# Side-chain preferences of a minibinder against the UmuC domain of DNA polymerase IV 2

The starting design is a helical minibinder of 93 residues, modelled against the UmuC domain of DNA polymerase IV 2 from *Mycobacterium tuberculosis*.

Target sequence: ILHVDLDQFLASVELLRHPELAGLPVIVGGNGDPTEPRKVVTCASYEARAYGVRAGMPLRTAARRCPEATFLPSNPAAYNAASEEVVALLRDLGYPVEVWGWDEAYLAVAPGTPDDPIEVAEEIRKVILSQTGLSCSIGISDNKQRAKIATGLAKPAGIYQLTDANWMAIMGDRTVEALWGVG

Starting design: QSPMDRLIQRFARRAYRSRRGRRVLRELFRRVDRLEDDDEEADEEVNEPLVQAMIEFDPDFNATDLYLFQEEFATGSFRRFKRIVRRARRALQ

Backbone model:
Amino acid sequence: ILHVDLDQFLASVELLRHPELAGLPVIVGGNGDPTEPRKVVTCASYEARAYGVRAGMPLRTAARRCPEATFLPSNPAAYNAASEEVVALLRDLGYPVEVWGWDEAYLAVAPGTPDDPIEVAEEIRKVILSQTGLSCSIGISDNKQRAKIATGLAKPAGIYQLTDANWMAIMGDRTVEALWGVG
Amino acid sequence: QSPMDRLIQRFARRAYRSRRGRRVLRELFRRVDRLEDDDEEADEEVNEPLVQAMIEFDPDFNATDLYLFQEEFATGSFRRFKRIVRRARRALQ
């Protein structure tokens, strides 16, 4: 199972529409006006996240933390279009695809196929980036839950395979730390 | 059933499974019960923590869910929001 997760999806779609903002902090939410009440961050670029901006944060608070940020309105039509393009590319690879919202999908690379899942993941990252300009992170494992955990280890713009061989070392250390470090 | 109702129900059931999730739920329920109309701090005190909790405790929560939740929260009344949250709370008993 491969879990494909588009990096900072809403912000990335907006950056394609505003290439002059590349490498700068971008915040997507509401009408793109940080002075309006009851509007919050829906997505922040990684540059904005470095200032402590995160999803759900009031736009006025985000503006205080990251005064240099460009605020953009949410544009669900653009997000739908980009998501549909990515999903079409994934389906063209010939594996079963299960789509989860705009920015996530699972691919079943069947057991017993000659395909190396890391090579499949590298092809997915290459095709999506070259055809859409969007970056993704991919987790690989034997089930959806482990694949999604592996995605968290892969972010940003990476691939990570979680196997029985390495999962005990990775997850075991975290489990021991949680038992010993819980205050 | 609205997206907000569905998302809060799903999040609450999944968070309730752990000691940490139950602690987070108790604090969130307390803050929601104290909401007043025209509460200028609702986004910081309730919305942001709730979104972060949904991200932590709901593995299925995605960018579409976040967008839909925020649209409903921004346009809806606090009375309606409190009713949805209280319904989720009752379903855990």

All structures and binding outcomes here are predictions of the interface and its quality, untested by experiment.

Helix 3 of the binder follows the target segment from Arg54 to Arg60, pairing its own Asp43 with Arg60 and its Glu48 with Arg54. Helix 4 lies across target Val40, Thr42, Trp102 and Asp103, and the loop after it meets target Arg38. Each round alters the parent sequence, meaning the best design so far, and is judged against it.

## Helix 3 and the Arg54 to Arg60 segment

Round 1 makes D43E+E48R, and predicted binding is greatly reduced. In the parent sequence, Asp43 forms a salt bridge with target Arg60, rests against Pro58 and hydrogen-bonds to the Arg38 backbone. The longer Glu43 only grazes target Arg38 and Val40. Binder Arg48 keeps none of the contacts that Glu48 makes with target Arg54, Gly56 and Met57, and binder Glu40 loses its backbone hydrogen bond to Arg60. Repulsion between the new arginine and this basic surface is plausible, but the cost cannot be divided between the substitutions.

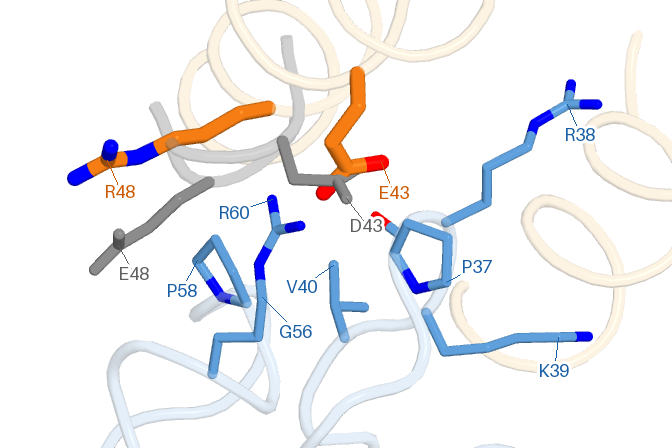
D43E+E48R beside target Arg38, Val40, Pro58 and Arg60, with old side chains in gray, new ones in orange and target residues in blue. Here and below, any dashes link polar atoms that lie close in one sampled model; the text follows the consensus of the predictions, so the two can differ.

In round 2, E48N+L66I comes out behind in the prediction. Binder Asn48 still lies against target Gly56 and Met57, but its neutral amide cannot form the salt bridge with Arg54. On helix 4, Ile66 keeps the leucine's contact with target Thr42 and adds Ala55. The missing charge is the likelier cause, although neither substitution is tested alone.

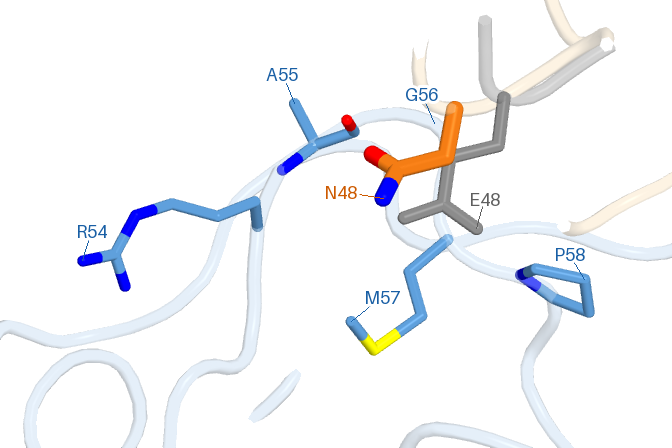
E48N with the target segment from Arg54 to Pro58.

Round 3 introduces Q52D, which leaves predicted binding essentially unchanged. Binder Gln52 leans on target Arg54 and hydrogen-bonds to the Ala55 backbone, whereas Asp52 forms a salt bridge with Arg54. Nearby, binder Glu44 gains a salt bridge with target Arg60, Glu48 shifts from target Gly56 to Pro58, and Val51 leaves target Ala55. Gains and losses appear to cancel, and the starting design remains the parent sequence.

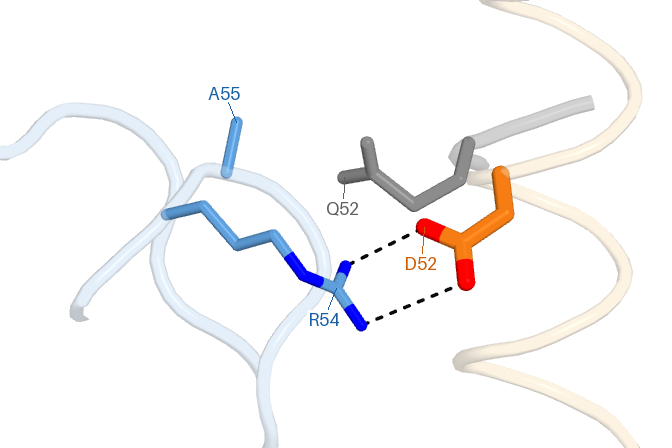
Q52D next to target Arg54 and Ala55.

## The loop after helix 4

The substitution in round 4 is G76T, and its predicted effect is positive. Both glycine and threonine hydrogen-bond to target Arg38 through their backbone, so the new side chain adds no contact of its own. Neighbouring binder Phe73, however, now settles against target Val40. A β-branched residue allows far fewer backbone conformations than glycine and may steady the end of helix 4. G76T is carried forward.

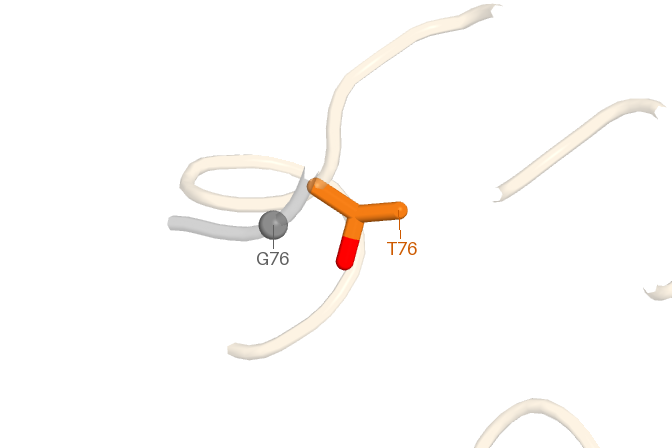
G76T in the binder loop, with no target residue near enough to be drawn.

With T76D, the design of round 5 is expected to be a weaker binder than the new parent sequence. The backbone bond to target Arg38 survives, and the differences lie farther away. Binder Asn47 loses its hydrogen bond to target Gly56 and binder Ala63 parts from target Asp103, while Asp43 and Glu48 of helix 3 gain contact with target Pro58. Aspartate may favor a loop shape that seats the helices differently, but its own contacts do not explain the result. Thr76 stays.

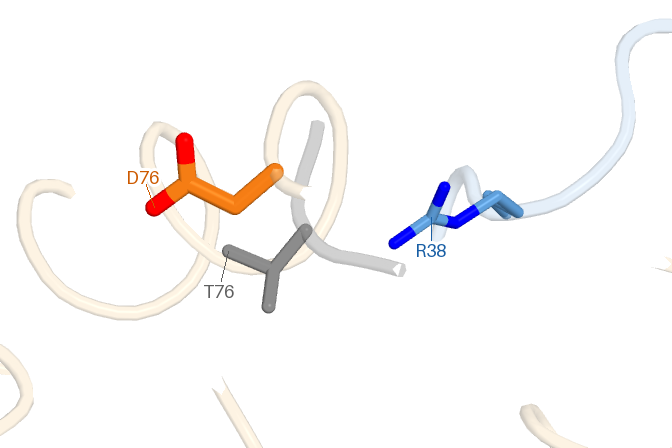
T76D with target Arg38.

## Helix 3 between Gly56 and Arg38

Round 6 tests E48W, and predicted binding is reduced. In the current parent sequence, Glu48 lies against target Gly56 and Met57 and shares a main-chain hydrogen bond with Gly56. Tryptophan spreads farther, onto target Pro58 and Thr61, but that bond disappears, as does the one from binder Asn47 to Gly56. Binder Glu44 and Val51 also lose packing, although Asp43 gains contacts. The indole seems to widen its own footprint at the expense of the helix's close fit. Like the other replacements at position 48, it also removes a negative charge near a basic surface.

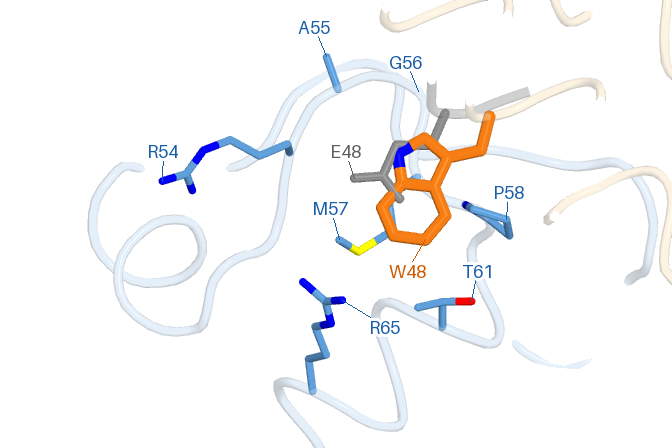
E48W alongside target Arg54, Gly56, Met57, Pro58 and Thr61.

In round 7, D43F comes out ahead in the prediction. The binder gives up the salt bridge from Asp43 to target Arg60, and Phe43 lies against target Arg38 instead. Binder Glu45 gains a hydrogen bond to target Thr61, while binder Phe78 loses touch with Arg38. Arginine offers a flat guanidinium group and an aliphatic stem, both good partners for an aromatic ring, and such packing may be worth more here than the ion pair. D43F joins G76T in the parent sequence.

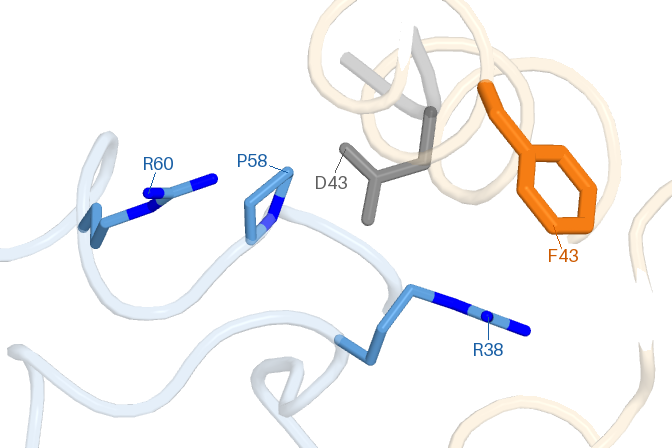
D43F among target Arg38, Pro58 and Arg60.

## Helices 3 and 4 across Val40, Thr42 and Trp102

Round 8 makes L66Q, with a neutral predicted effect. Leu66 on helix 4 sits against target Thr42, whereas glutamine only brushes Thr42 and Ala55. Because loosening this contact has no evident cost, the leucine probably contributes little. The parent sequence is retained.

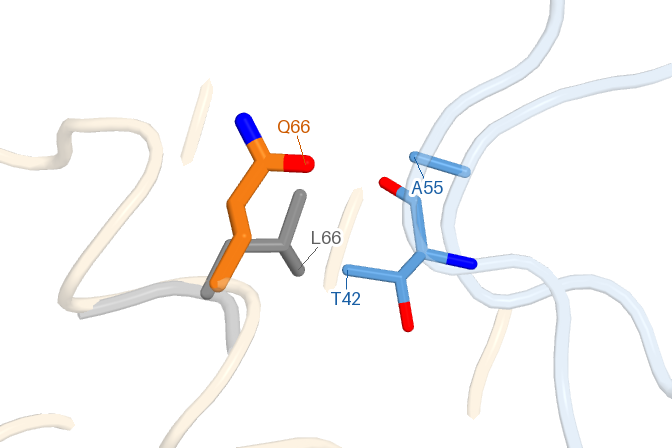
L66Q near target Thr42 and Ala55.

Y67F, in round 9, comes out about level with the parent sequence. Phenylalanine occupies the same site as the binder's tyrosine, against target Ser74, Pro76 and Trp102. The ring therefore appears to supply the interaction, as suits a surface lined by proline and tryptophan, and the hydroxyl seems dispensable. Tyr67 is kept.

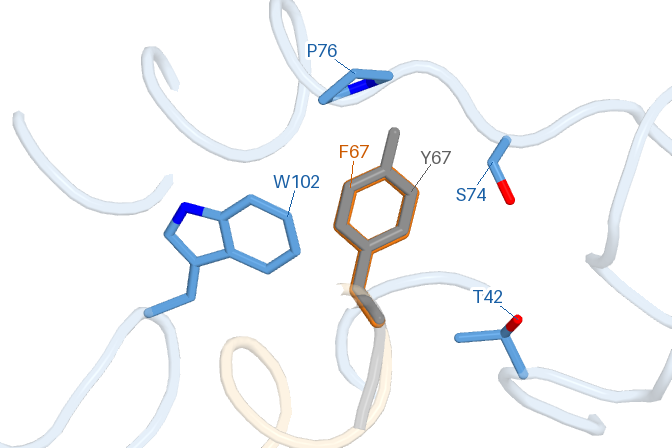
Y67F with target Thr42, Ser74, Pro76 and Trp102.

Round 10 introduces N47Y, and the predicted effect is negative. Asn47 on helix 3 fits against target Val40 and Gly56 and hydrogen-bonds to the Gly56 backbone. Tyrosine preserves the packing but not the bond. Along the same helix, Glu48 loses its main-chain bond to target Gly56, Glu45 its bond to Thr61 and Glu44 its packing against Arg38, though binder Phe73 gains packing there. A short amide can approach the target backbone closely, and the bulky ring probably disturbs that approach.

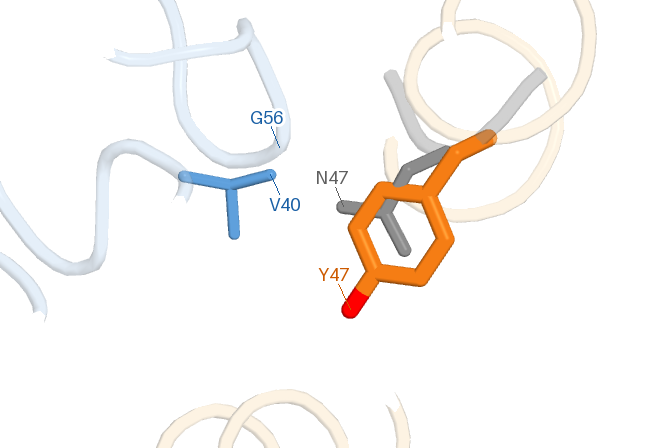
N47Y beside target Val40 and Gly56.

After T64V in round 11, predicted binding is about the same. Binder Thr64 touches target Trp102 and hydrogen-bonds to its backbone. Valine, similar in shape but without a hydroxyl, loses the bond and lies against both Gly101 and Trp102, while binder Asn62 also reaches Gly101. The added packing may compensate for the lost bond, but the substitution is not adopted.

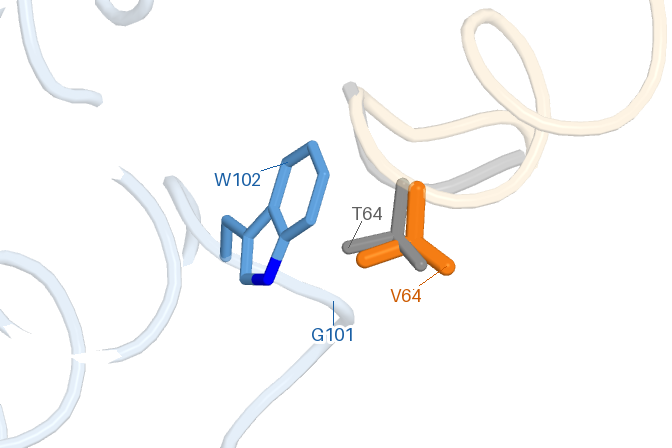
T64V with target Gly101 and Trp102.

Round 12 combines L66Q+Q70A, and the result is expected to be a stronger binder. Gln66 again makes only glancing contact with target Thr42 and Ala55. Binder Gln70 rests on target Val40 and hydrogen-bonds to the Val41 backbone, whereas Ala70 scarcely reaches Val40 and Thr42. Elsewhere, binder Gln52 regains contact with target Arg54.

Since L66Q alone is neutral in the same parent sequence, the gain points to Q70A, either by itself or together with Gln66. The thinner local contacts do not explain it. Alanine may stabilize helix 4, or spare the interface a long polar side chain that is costly to fix in place. Both substitutions are carried forward.

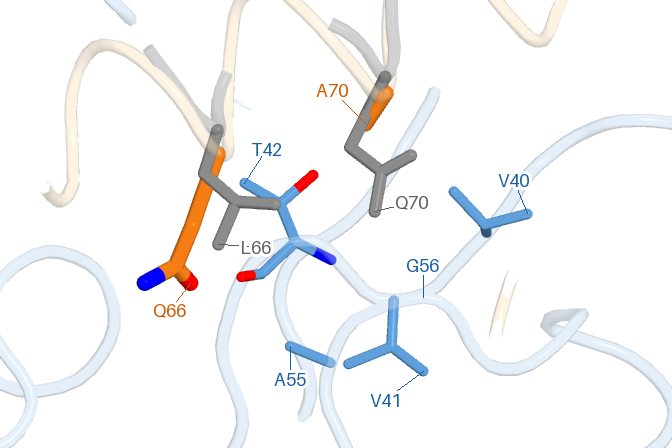
L66Q+Q70A facing target Val40, Val41, Thr42 and Ala55.

## The margins of the interface

In round 13, E56L leaves predicted binding effectively unchanged. Neither glutamate nor leucine at this helix 3 position holds a lasting contact with the target. That probably explains why exchanging a charge for a hydrophobic group matters so little, and Glu56 remains.

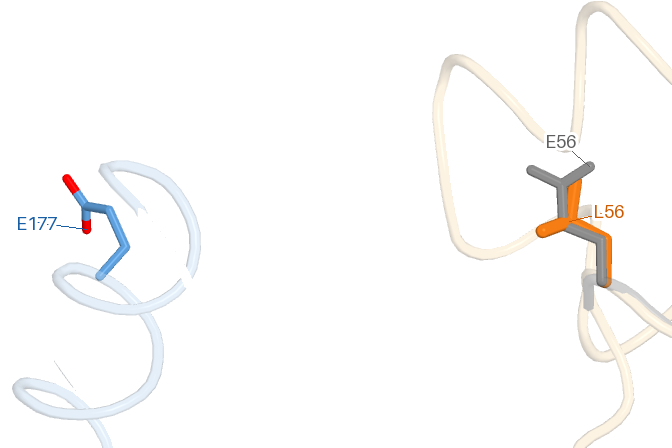
E56L with target Glu177.

Round 14 tests R20H, which comes out neither ahead nor behind in the prediction. Arg20 on binder helix 2 touches target Glu177, and the shorter histidine has no persistent partner. Although the original charges are complementary, the contact appears to add little, as is common for flexible side chains near solvent.

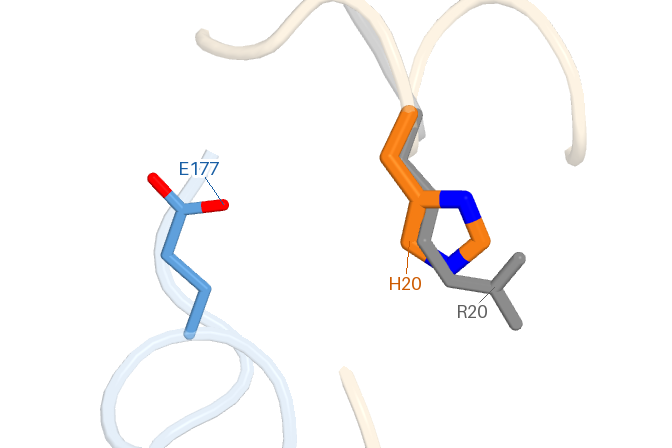
R20H and target Glu177.

The predicted effect of R14I in round 15 is negligible. Position 14 lies on binder helix 1 and engages the target with neither side chain. Isoleucine thus has no apparent target surface to cover, and the parent sequence keeps its arginines at both 14 and 20.

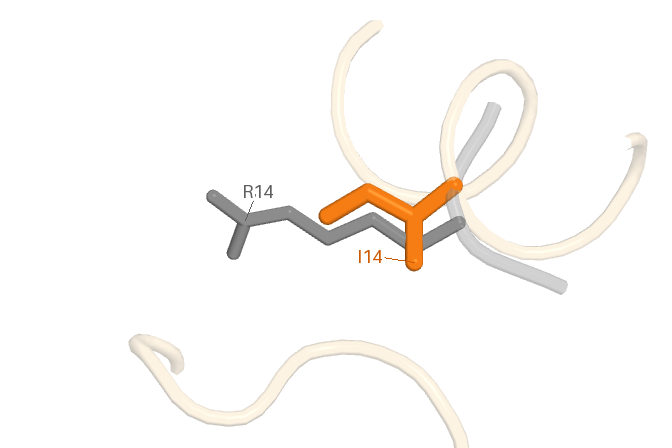
R14I on the binder, with no target residue close enough to appear.

Round 16 makes A74E+T76I, and predicted binding stays much as it is. Ala74 on helix 4 touches target Lys39, and glutamate adds packing against Val40 and a hydrogen bond to its backbone. Binder Ile76 keeps the backbone bond to target Arg38. Tolerance of isoleucine would fit a preference for β-branching in this loop, although opposing effects of the two substitutions cannot be excluded. Neither is retained.

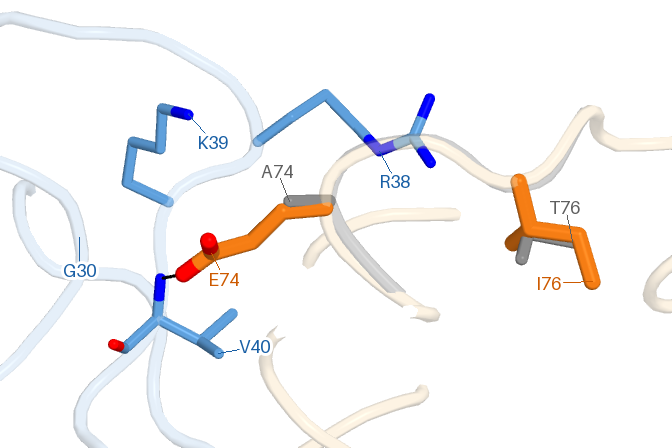
A74E+T76I near target Arg38, Lys39 and Val40.

R20N, in round 17, comes out roughly even with the parent sequence. The binder trades the contact between Arg20 and target Glu177 for a hydrogen bond from Asn20 to the backbone of target Gly181. Arginine, histidine and asparagine all fare alike despite their different contacts, which suggests that this position has little influence on predicted binding.

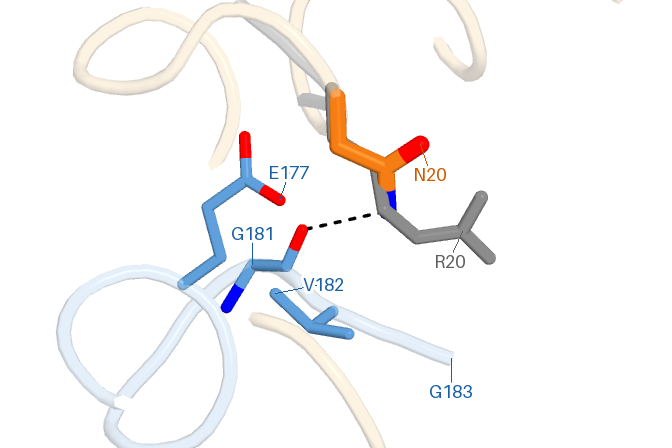
R20N with target Glu177, Gly181, Val182 and Gly183.

## The interface as a whole

The best design is that of round 12, which carries D43F+L66Q+Q70A+G76T and comes out far ahead of the starting design in the prediction. Its interface is modelled with confidence.

Final design: QSPMDRLIQRFARRAYRSRRGRRVLRELFRRVDRLEDDDEEAFEEVNEPLVQAMIEFDPDFNATDQYLFAEEFATTSFRRFKRIVRRARRALQ

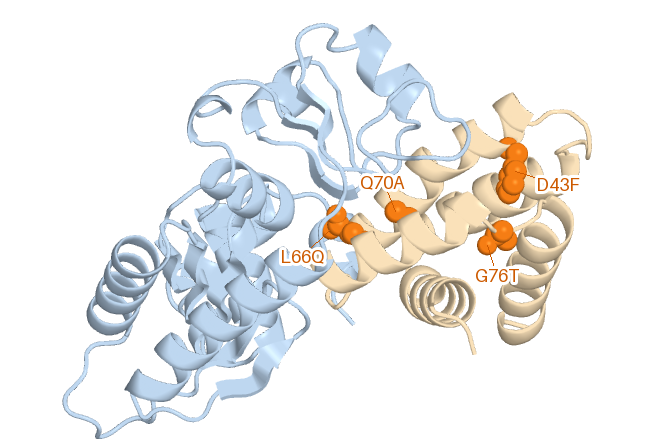
The whole final complex, with the target in pale blue, the binder in pale orange and the side chains that differ from the start as orange spheres.

The predictions favor a binder whose helix 3 lies close against the target backbone around Gly56. That fit is best served by a small hydrogen-bonding amide at binder position 47 and by glutamate at 48. Target Arg38 is the other focus, where the predictions prefer an aromatic ring to aspartate at binder position 43, with Glu40 and Glu44 supplying acidic partners for target Arg38 and Arg60. At loop position 76, which bonds to Arg38 through its backbone, threonine is favored over glycine and aspartate.

On helix 4, the favored pattern is an aromatic ring at 67 against target Pro76 and Trp102, threonine or valine at 64, and alanine at 70, tested only alongside Gln66. Binder positions 14, 20, 52, 56 and 66 tolerate the single substitutions tried. The predictions argue against bulky rings at 47 and 48, against removing the acid at 48, and against aspartate at 76. An added contact is not enough to improve predicted binding, and the substitutions that break the binder's hydrogen bonds to target Gly56 consistently come out behind.